Client: Here is the target, a YdhG-like domain-containing protein from the Terrabacteria group: MATSNIDDYIAAQAESLQPVLQKIRQTIRAAAPDATEKISYGMPTFWQGTNLIHFAAFKNHIGIYPGGRAPAVFADRLKNYKTSKGTIQLPFDQPIDYQLISDIVVWRLAQQTTGGYSA

And here is the starting design, a 73-residue minibinder: NDERIVALFQQLVANGEGFTIAQLRRILRAIERLRRRVRRRGRRRDRRALAELSQLIDQAEIIITYKEQQEEQ

Folding the sequences together gives this model.
Amino acid sequence: MATSNIDDYIAAQAESLQPVLQKIRQTIRAAAPDATEKISYGMPTFWQGTNLIHFAAFKNHIGIYPGGRAPAVFADRLKNYKTSKGTIQLPFDQPIDYQLISDIVVWRLAQQTTGGYSA
Amino acid sequence: NDERIVALFQQLVANGEGFTIAQLRRILRAIERLRRRVRRRGRRRDRRALAELSQLIDQAEIIITYKEQQEEQ
Repeated sequence: MATSNIDDYIAAQAESLQPVLQKIRQTIRAAAPDATEKISYGMPTFWQGTNLIHFAAFKNHIGIYPGGRAPAVFADRLKNYKTSKGTIQLPFDQPIDYQLISDIVVWRLAQQTTGGYSA
Repeated sequence: NDERIVALFQQLVANGEGFTIAQLRRILRAIERLRRRVRRRGRRRDRRALAELSQLIDQAEIIITYKEQQEEQ
């Protein structure tokens, strides 16, 4: 069952996760007020000239996907999280660090140039 | 040529749900090699192209990681 928007994506998740996912969504929207919501690769996505950030729910964590340089730039704040290139795992056994998400989005916007070479 | 590789990668990333992790890793390596060639040329006019290649690399890595995490569940 494919979702076409973030509302439908969140509604399809376990009820216990829906408030957290809505708060992540609201946090990103507040940090990037001109961004457009969409679904890319099956994931909630915020777009502003390029894909700015994705997030997704997994059984035991939230995946945050801000791109390849964010884990290096934020390394000191990510010491206790699993990370890889362009990805950060926020486990459910700790409170979600919404300020970290906001700071990453602000950083991504500051880097932003004209994106959108889609063809 | 470089433009054809970028166009192919953009098409494949847009349809990434249909590609295996192995296929995506092959494409990722090709784009990384292209970015190294373009960067080595050192032309100021290539700055936009380098930014685009970096964005494509980031997107491919995101798709691969998402697929890996789905398989681990």

How does it sit on the target?

Consultant: Mostly through its third helix, which lies across the target's strands and neighboring loops. Binder Ile62 rests on target His54 and Tyr65, and binder Tyr66 on target Met43, Ala56 and Phe58. Around them, the binder's Asp58, Gln59, Glu61 and Gln69 make polar contacts, while its Val13, Glu17 and Ile63 gather around Tyr41 in a target loop. All structures and binding effects here are computed estimates, untested by experiment.

Client: Is binding preserved, improved, or reduced following T65N and Q69F?

Consultant: Reduced, in the prediction. Binder Asn65 stays against target Thr87 and adds a hydrogen bond to target Tyr65. Binder Phe69 contacts the target's Phe58, His61 and Gln89, but lacks the glutamine's bond to that tyrosine. Either substitution could be responsible, and the starting design remains the running best.

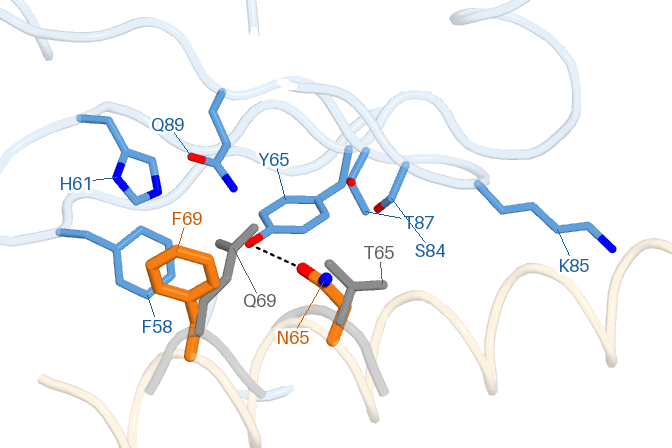
T65N and Q69F near target Phe58, His61, Tyr65, Thr87 and Gln89, with old side chains gray, new ones orange and target residues blue. Dashes in these pictures mark polar contacts in a single prediction; the text goes by what most predictions agree on, which may be fewer bonds.

Client: Assume Y66E is introduced. Is binding predicted to drop?

Consultant: Yes, sharply. The variant cannot be placed on the target with confidence. A short, charged glutamate probably makes a poor replacement for a ring covering the nonpolar patch of target Met43, Ala56 and Phe58.

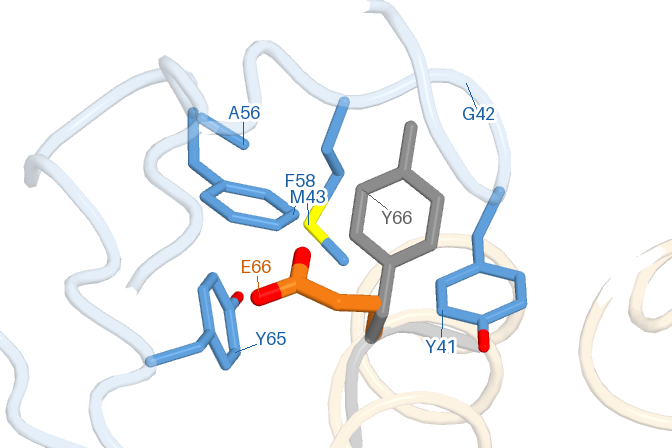
Y66E laid onto the earlier design's pose, near target Met43, Ala56 and Phe58.

Client: Does R48I compromise binding relative to the running best?

Consultant: No, it's predicted to roughly match it. Neither arginine nor isoleucine keeps in contact with the target from this spot early in the third helix. The substitution isn't carried forward.

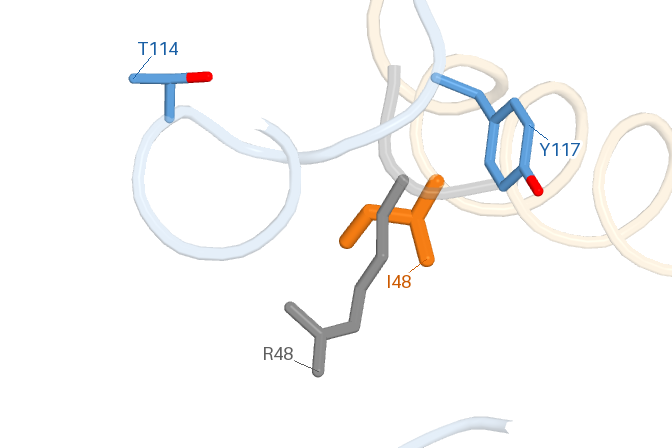
R48I, with target Thr114 and Tyr117.

Client: Is binding gained or reduced with D58S and Q69E?

Consultant: Gained, by prediction, so this variant becomes the running best. Binder Ser58 keeps the aspartate's hydrogen bond to the backbone of target Gly68, without its packing against target Gly67. Binder Glu69 still lies on target Phe58 and bonds to target Tyr65, and now bonds to target Gln89 too. That added bond may help, but the two substitutions can't be judged separately.

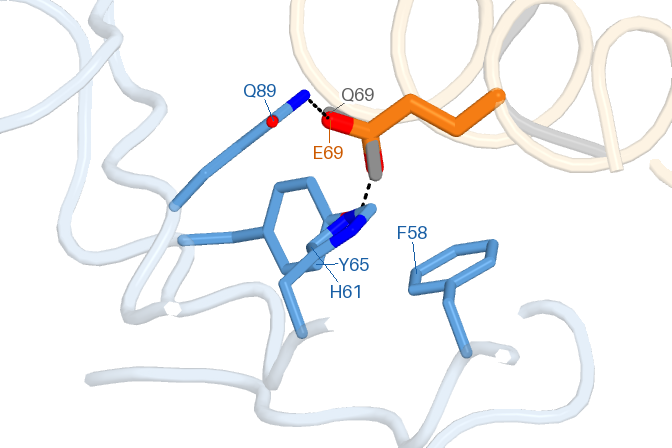
Q69E among target Phe58, His61, Tyr65 and Gln89.

Client: Q59V: keep or toss, binding-wise?

Consultant: Toss; predicted binding worsens. Binder Gln59 leans on target Tyr41 and hydrogen-bonds to it and to target Asn51. Valine only grazes that tyrosine, and the binder shifts position. The glutamine's reach and polar tip probably help hold the helix in place.

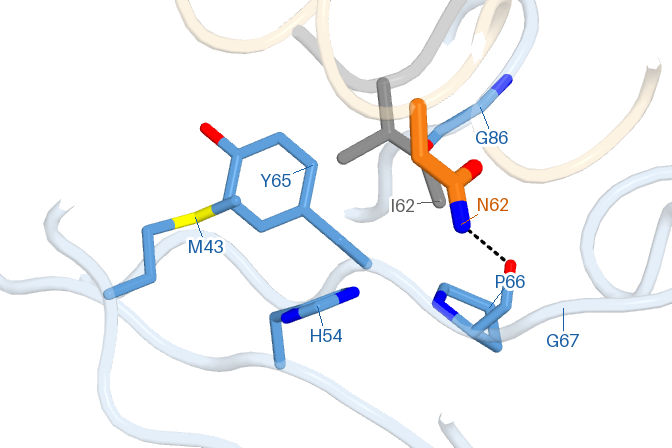
Q59V beside target Tyr41, Asn51 and His54.

Client: Is binding preserved, improved, or reduced following E17Y and E69D?

Consultant: Before that pair and its outcome, I62N needs placing: in order of trial it comes just ahead of Q59V.

Let me restate this cleanly, since order matters.

Client: Here is the same running best, carrying D58S and Q69E. I62N: keep or toss?

Consultant: Toss; predicted binding worsens greatly. Binder Ile62 lies against target His54 and Tyr65, while asparagine keeps only the tyrosine contact. A polar amide probably suits this central spot less than a branched hydrocarbon does. Neither I62N nor Q59V is carried forward.

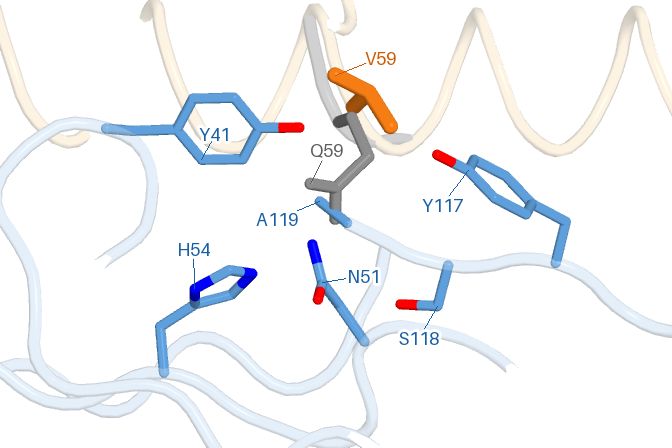
Q59V beside target Tyr41, Asn51 and His54.

Client: And following E17Y and E69D?

Consultant: Predicted binding is reduced. Binder Glu17 rests on target Tyr41 and bonds to the backbone of target Gly42, whereas tyrosine only brushes Tyr41. The shorter Asp69 keeps target Phe58 and Tyr65 but loses the bond to target Gln89. Either loss could matter.

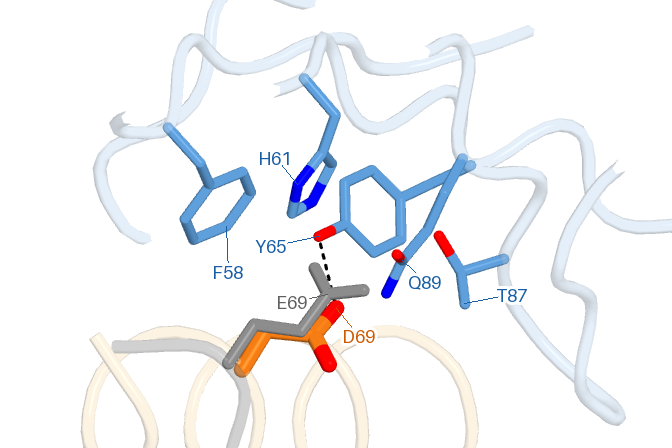
E69D among target Phe58, Tyr65 and Gln89.

Client: Assume Y66I is introduced. Is binding predicted to drop?

Consultant: Yes, steeply, and no reliable binding position emerges. Isoleucine is nonpolar, but apparently cannot replace a ring spanning target Met43, Ala56, Phe58 and Tyr65.

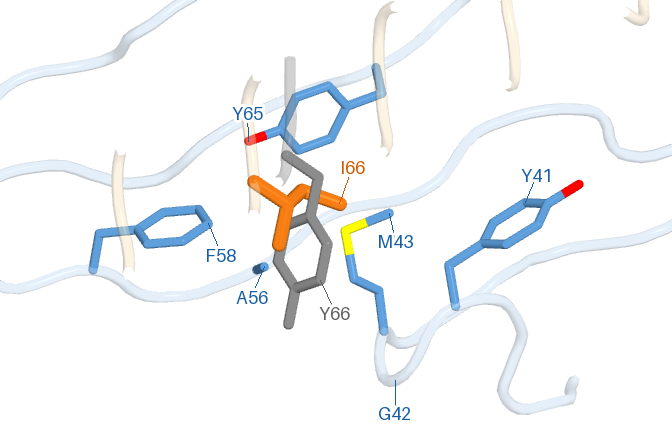
Y66I near target Met43, Ala56, Phe58 and Tyr65.

Client: Does G16A compromise binding relative to the running best?

Consultant: No, it's a predicted improvement, and it joins the running best. Binder Gly16 has no lasting target contact, while alanine lightly touches target Tyr41, and neighboring Glu17 loses its bond to target Gly42. Those contacts hardly explain the gain; alanine may stiffen the binder's loop.

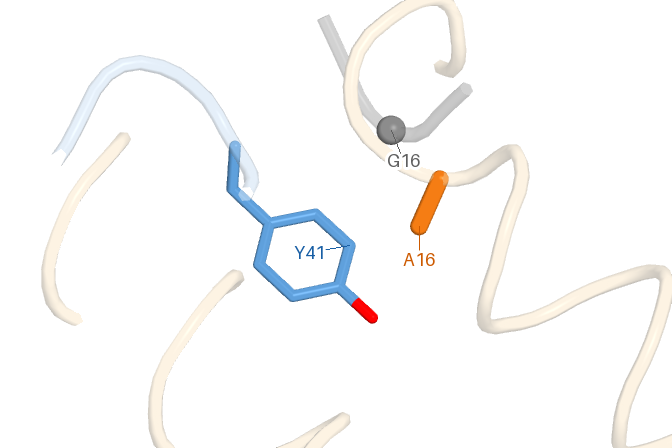
G16A beside target Tyr41.

Client: Is binding gained or reduced with Y66L?

Consultant: Greatly reduced, as modeled. Leucine meets target Tyr41 and Met43 but gives up target Ala56, Phe58 and Tyr65. A new contact between binder Gln55 and target Tyr117 doesn't compensate. The patch seems to need a broad, flat ring.

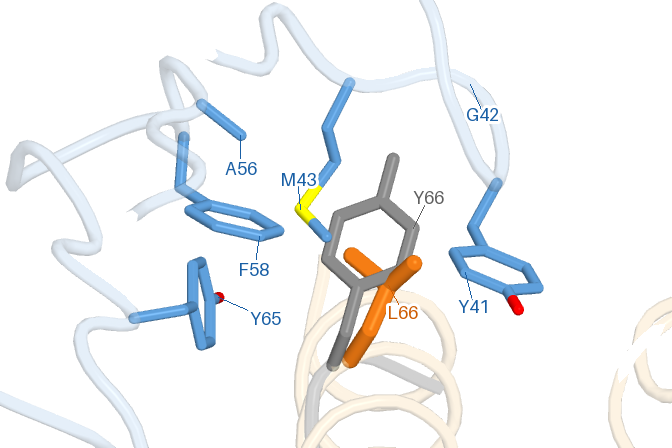
Y66L near target Tyr41, Met43, Ala56 and Phe58.

Client: T65S: keep or toss, binding-wise?

Consultant: Keep; predicted binding improves, giving a new running best. Binder Ser65 retains target Thr87, adds target Gly86 and hydrogen-bonds to target Ser84. Binder Ile62 trades target Gly67 for Gly86, binder Glu69 bonds to target His61 and Thr87 instead of Gln89, and binder Glu61 loses its salt bridge to target Lys85. Removing a methyl group may let the helix settle against this loop.

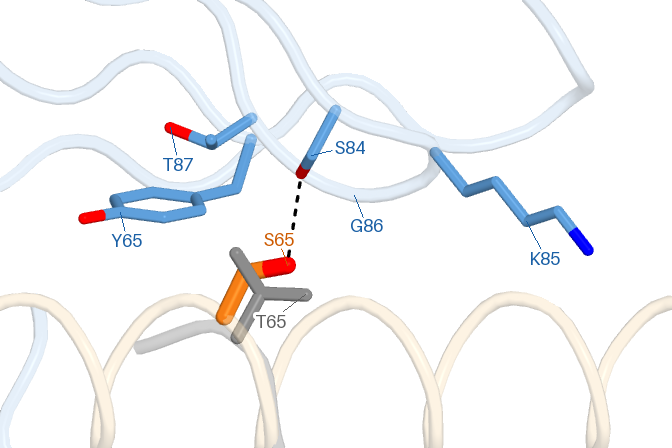
T65S beside target Ser84, Gly86 and Thr87.

Client: Is binding preserved, improved, or reduced following V38L and Q70K?

Consultant: About preserved, in the prediction. Binder position 38 has no steady target contact either way. Binder Lys70 lies more fully on target Phe58 than glutamine does, with no evident benefit. Neither is adopted.

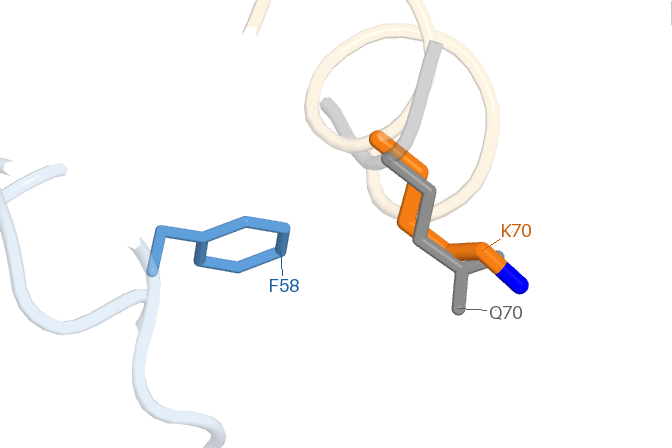
Q70K beside target Phe58.

Client: Assume E61S is introduced. Is binding predicted to drop?

Consultant: Yes. Binder Glu61 lies along target Lys85, which serine scarcely reaches. Binder Ile62 regains target Gly67, but binder Ser65 loses target Gly86 and binder Glu69 loses target Thr87. The longer side chain may steady this whole edge.

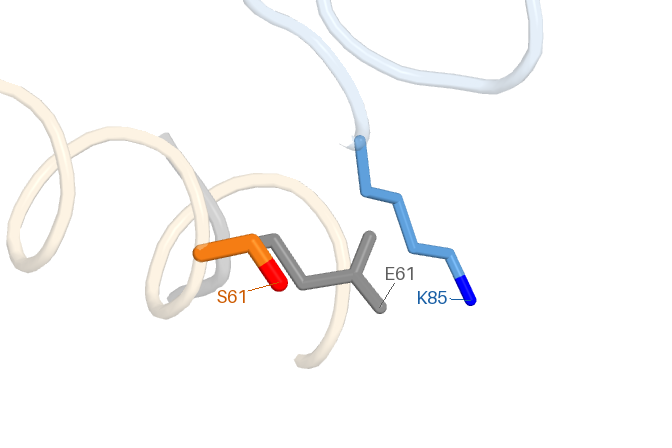
E61S beside target Lys85.

Client: Does E17V compromise binding relative to the running best?

Consultant: No, it's expected to roughly match it. In the running best, binder Glu17 again bonds to the backbone of target Gly42. Valine forgoes that but still rests on target Tyr41, and binder Gln70 settles onto target Phe58. The bond looks dispensable, though Glu17 stays.

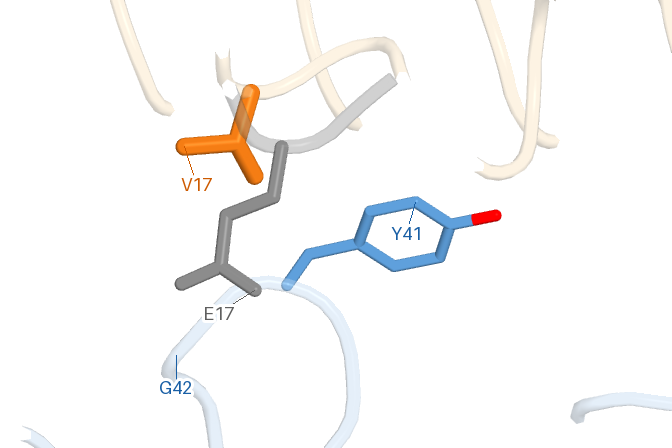
E17V beside target Tyr41 and Gly42.

Client: Is binding gained or reduced with I62Y?

Consultant: Heavily reduced, by prediction, with no dependable placement on the target. Isoleucine fits against target His54, Tyr65 and Gly86, where a tyrosine is probably too bulky.

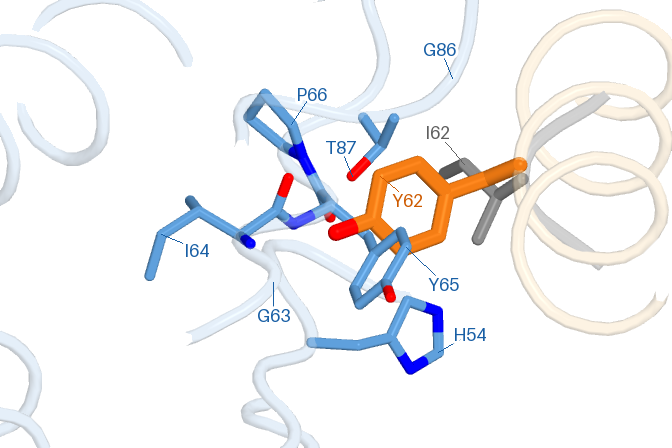
I62Y laid onto the earlier design's pose, near target His54, Tyr65 and Gly86.

Client: E17K with R35L: keep or toss?

Consultant: Either; predicted binding is about level, so the running best stands. Binder Lys17 keeps target Tyr41 without the bond to Gly42. Binder Leu35 removes a positive charge near target Arg69, which now forms a salt bridge with binder Glu61, yet no net gain follows.

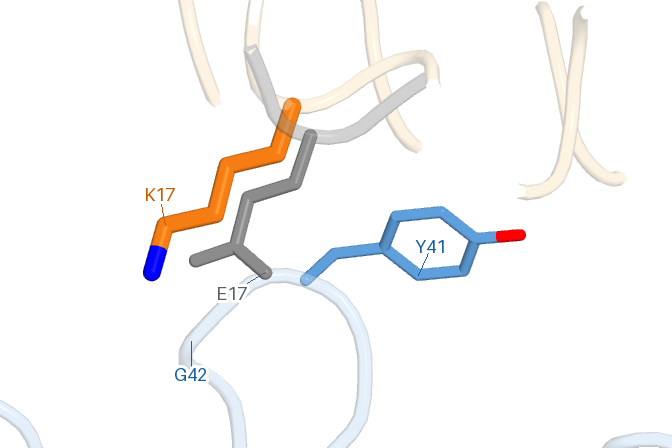
E17K beside target Tyr41 and Gly42.

Client: Is binding preserved, improved, or reduced following A51G?

Consultant: Roughly preserved, as modeled. Binder Ala51 has no lasting contact, and glycine only skims target Tyr117. The salt bridge from binder Glu61 to target Arg69 appears here too, again without a gain. Alanine stays.

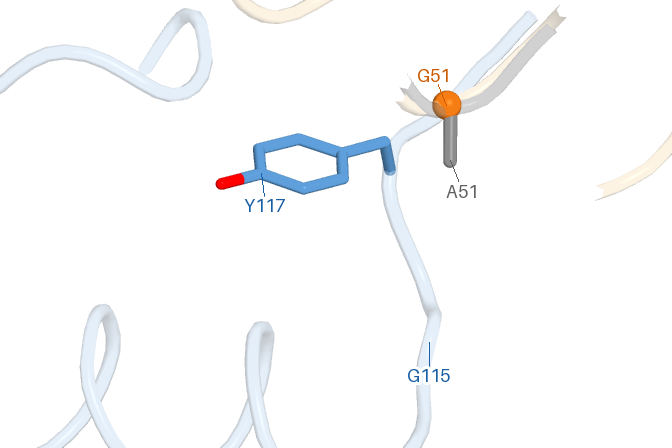
A51G near target Gly115 and Tyr117.

Client: Assume R39M and Q70I are introduced. Is binding predicted to drop?

Consultant: No, it's predicted to stay about level. Binder Met39 loses the arginine's faint touch on target Ala119, binder Ile70 sits more fully on target Phe58, and binder Glu61 pairs with target Arg69. Neither substitution is kept.

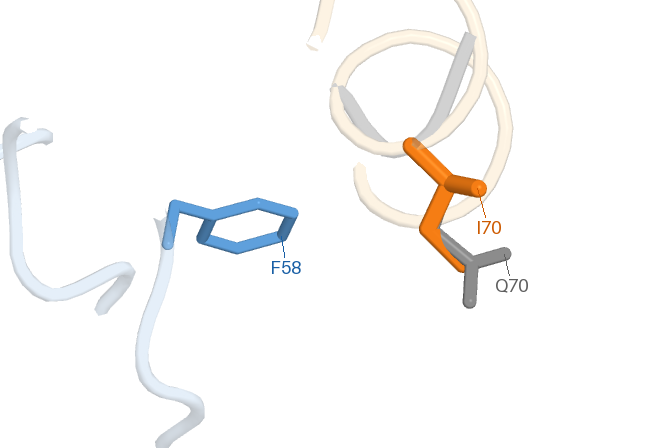
Q70I beside target Phe58.

Client: Does V13A compromise binding relative to the running best?

Consultant: Yes, in the prediction. Binder Val13 hydrogen-bonds through its backbone to target Tyr41, while alanine makes only glancing contact. Binder Glu17 also comes off that tyrosine, although binder Gln55 gains a bond to target Thr50. Valine's bulk may position this part of the binder.

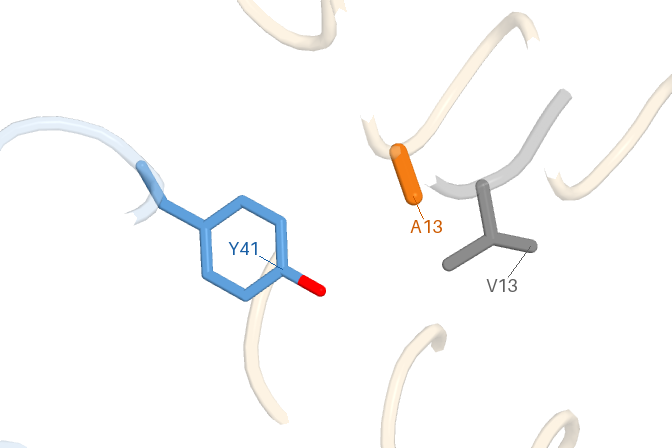
V13A beside target Tyr41.

Client: Which design comes out best overall?

Consultant: The one carrying G16A, D58S, T65S and Q69E, predicted to bind far better than the start, with a confidently modeled interface: NDERIVALFQQLVANAEGFTIAQLRRILRAIERLRRRVRRRGRRRDRRALAELSQLISQAEIIISYKEEQEEQ

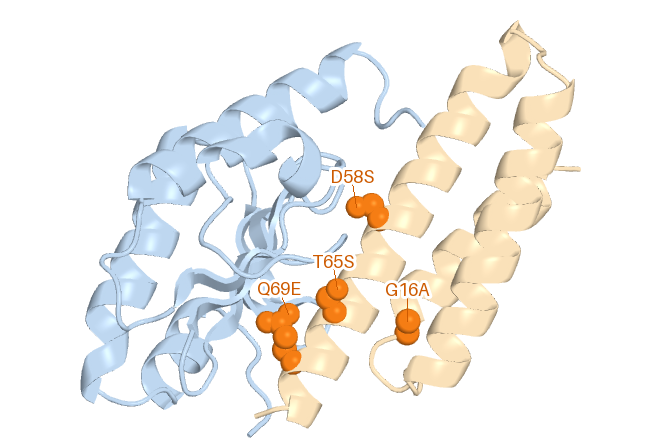
The final complex, with the target pale blue, the binder pale orange and side chains that differ from the start as orange spheres.

Client: What does this target want from a binder?

Consultant: The predictions favor a helix centered on Ile62 and Tyr66: a branched nonpolar side chain against target His54 and Tyr65, and an aromatic ring across target Met43, Ala56 and Phe58. Around that core, they favor the binder's long, polar Gln59, its Glu61 along target Lys85, and its small Ser65 by target Ser84. Binder Ser58 and Glu69 are favored as a pair, and binder Val13 and Ala16 suit the region by target Tyr41. Binder position 17 tolerates valine or lysine, and more packing at 70 shows no predicted benefit. Avoid shortening binder positions 13, 59 and 61, and above all avoid polar or oversized residues at 62 and losing the ring at 66.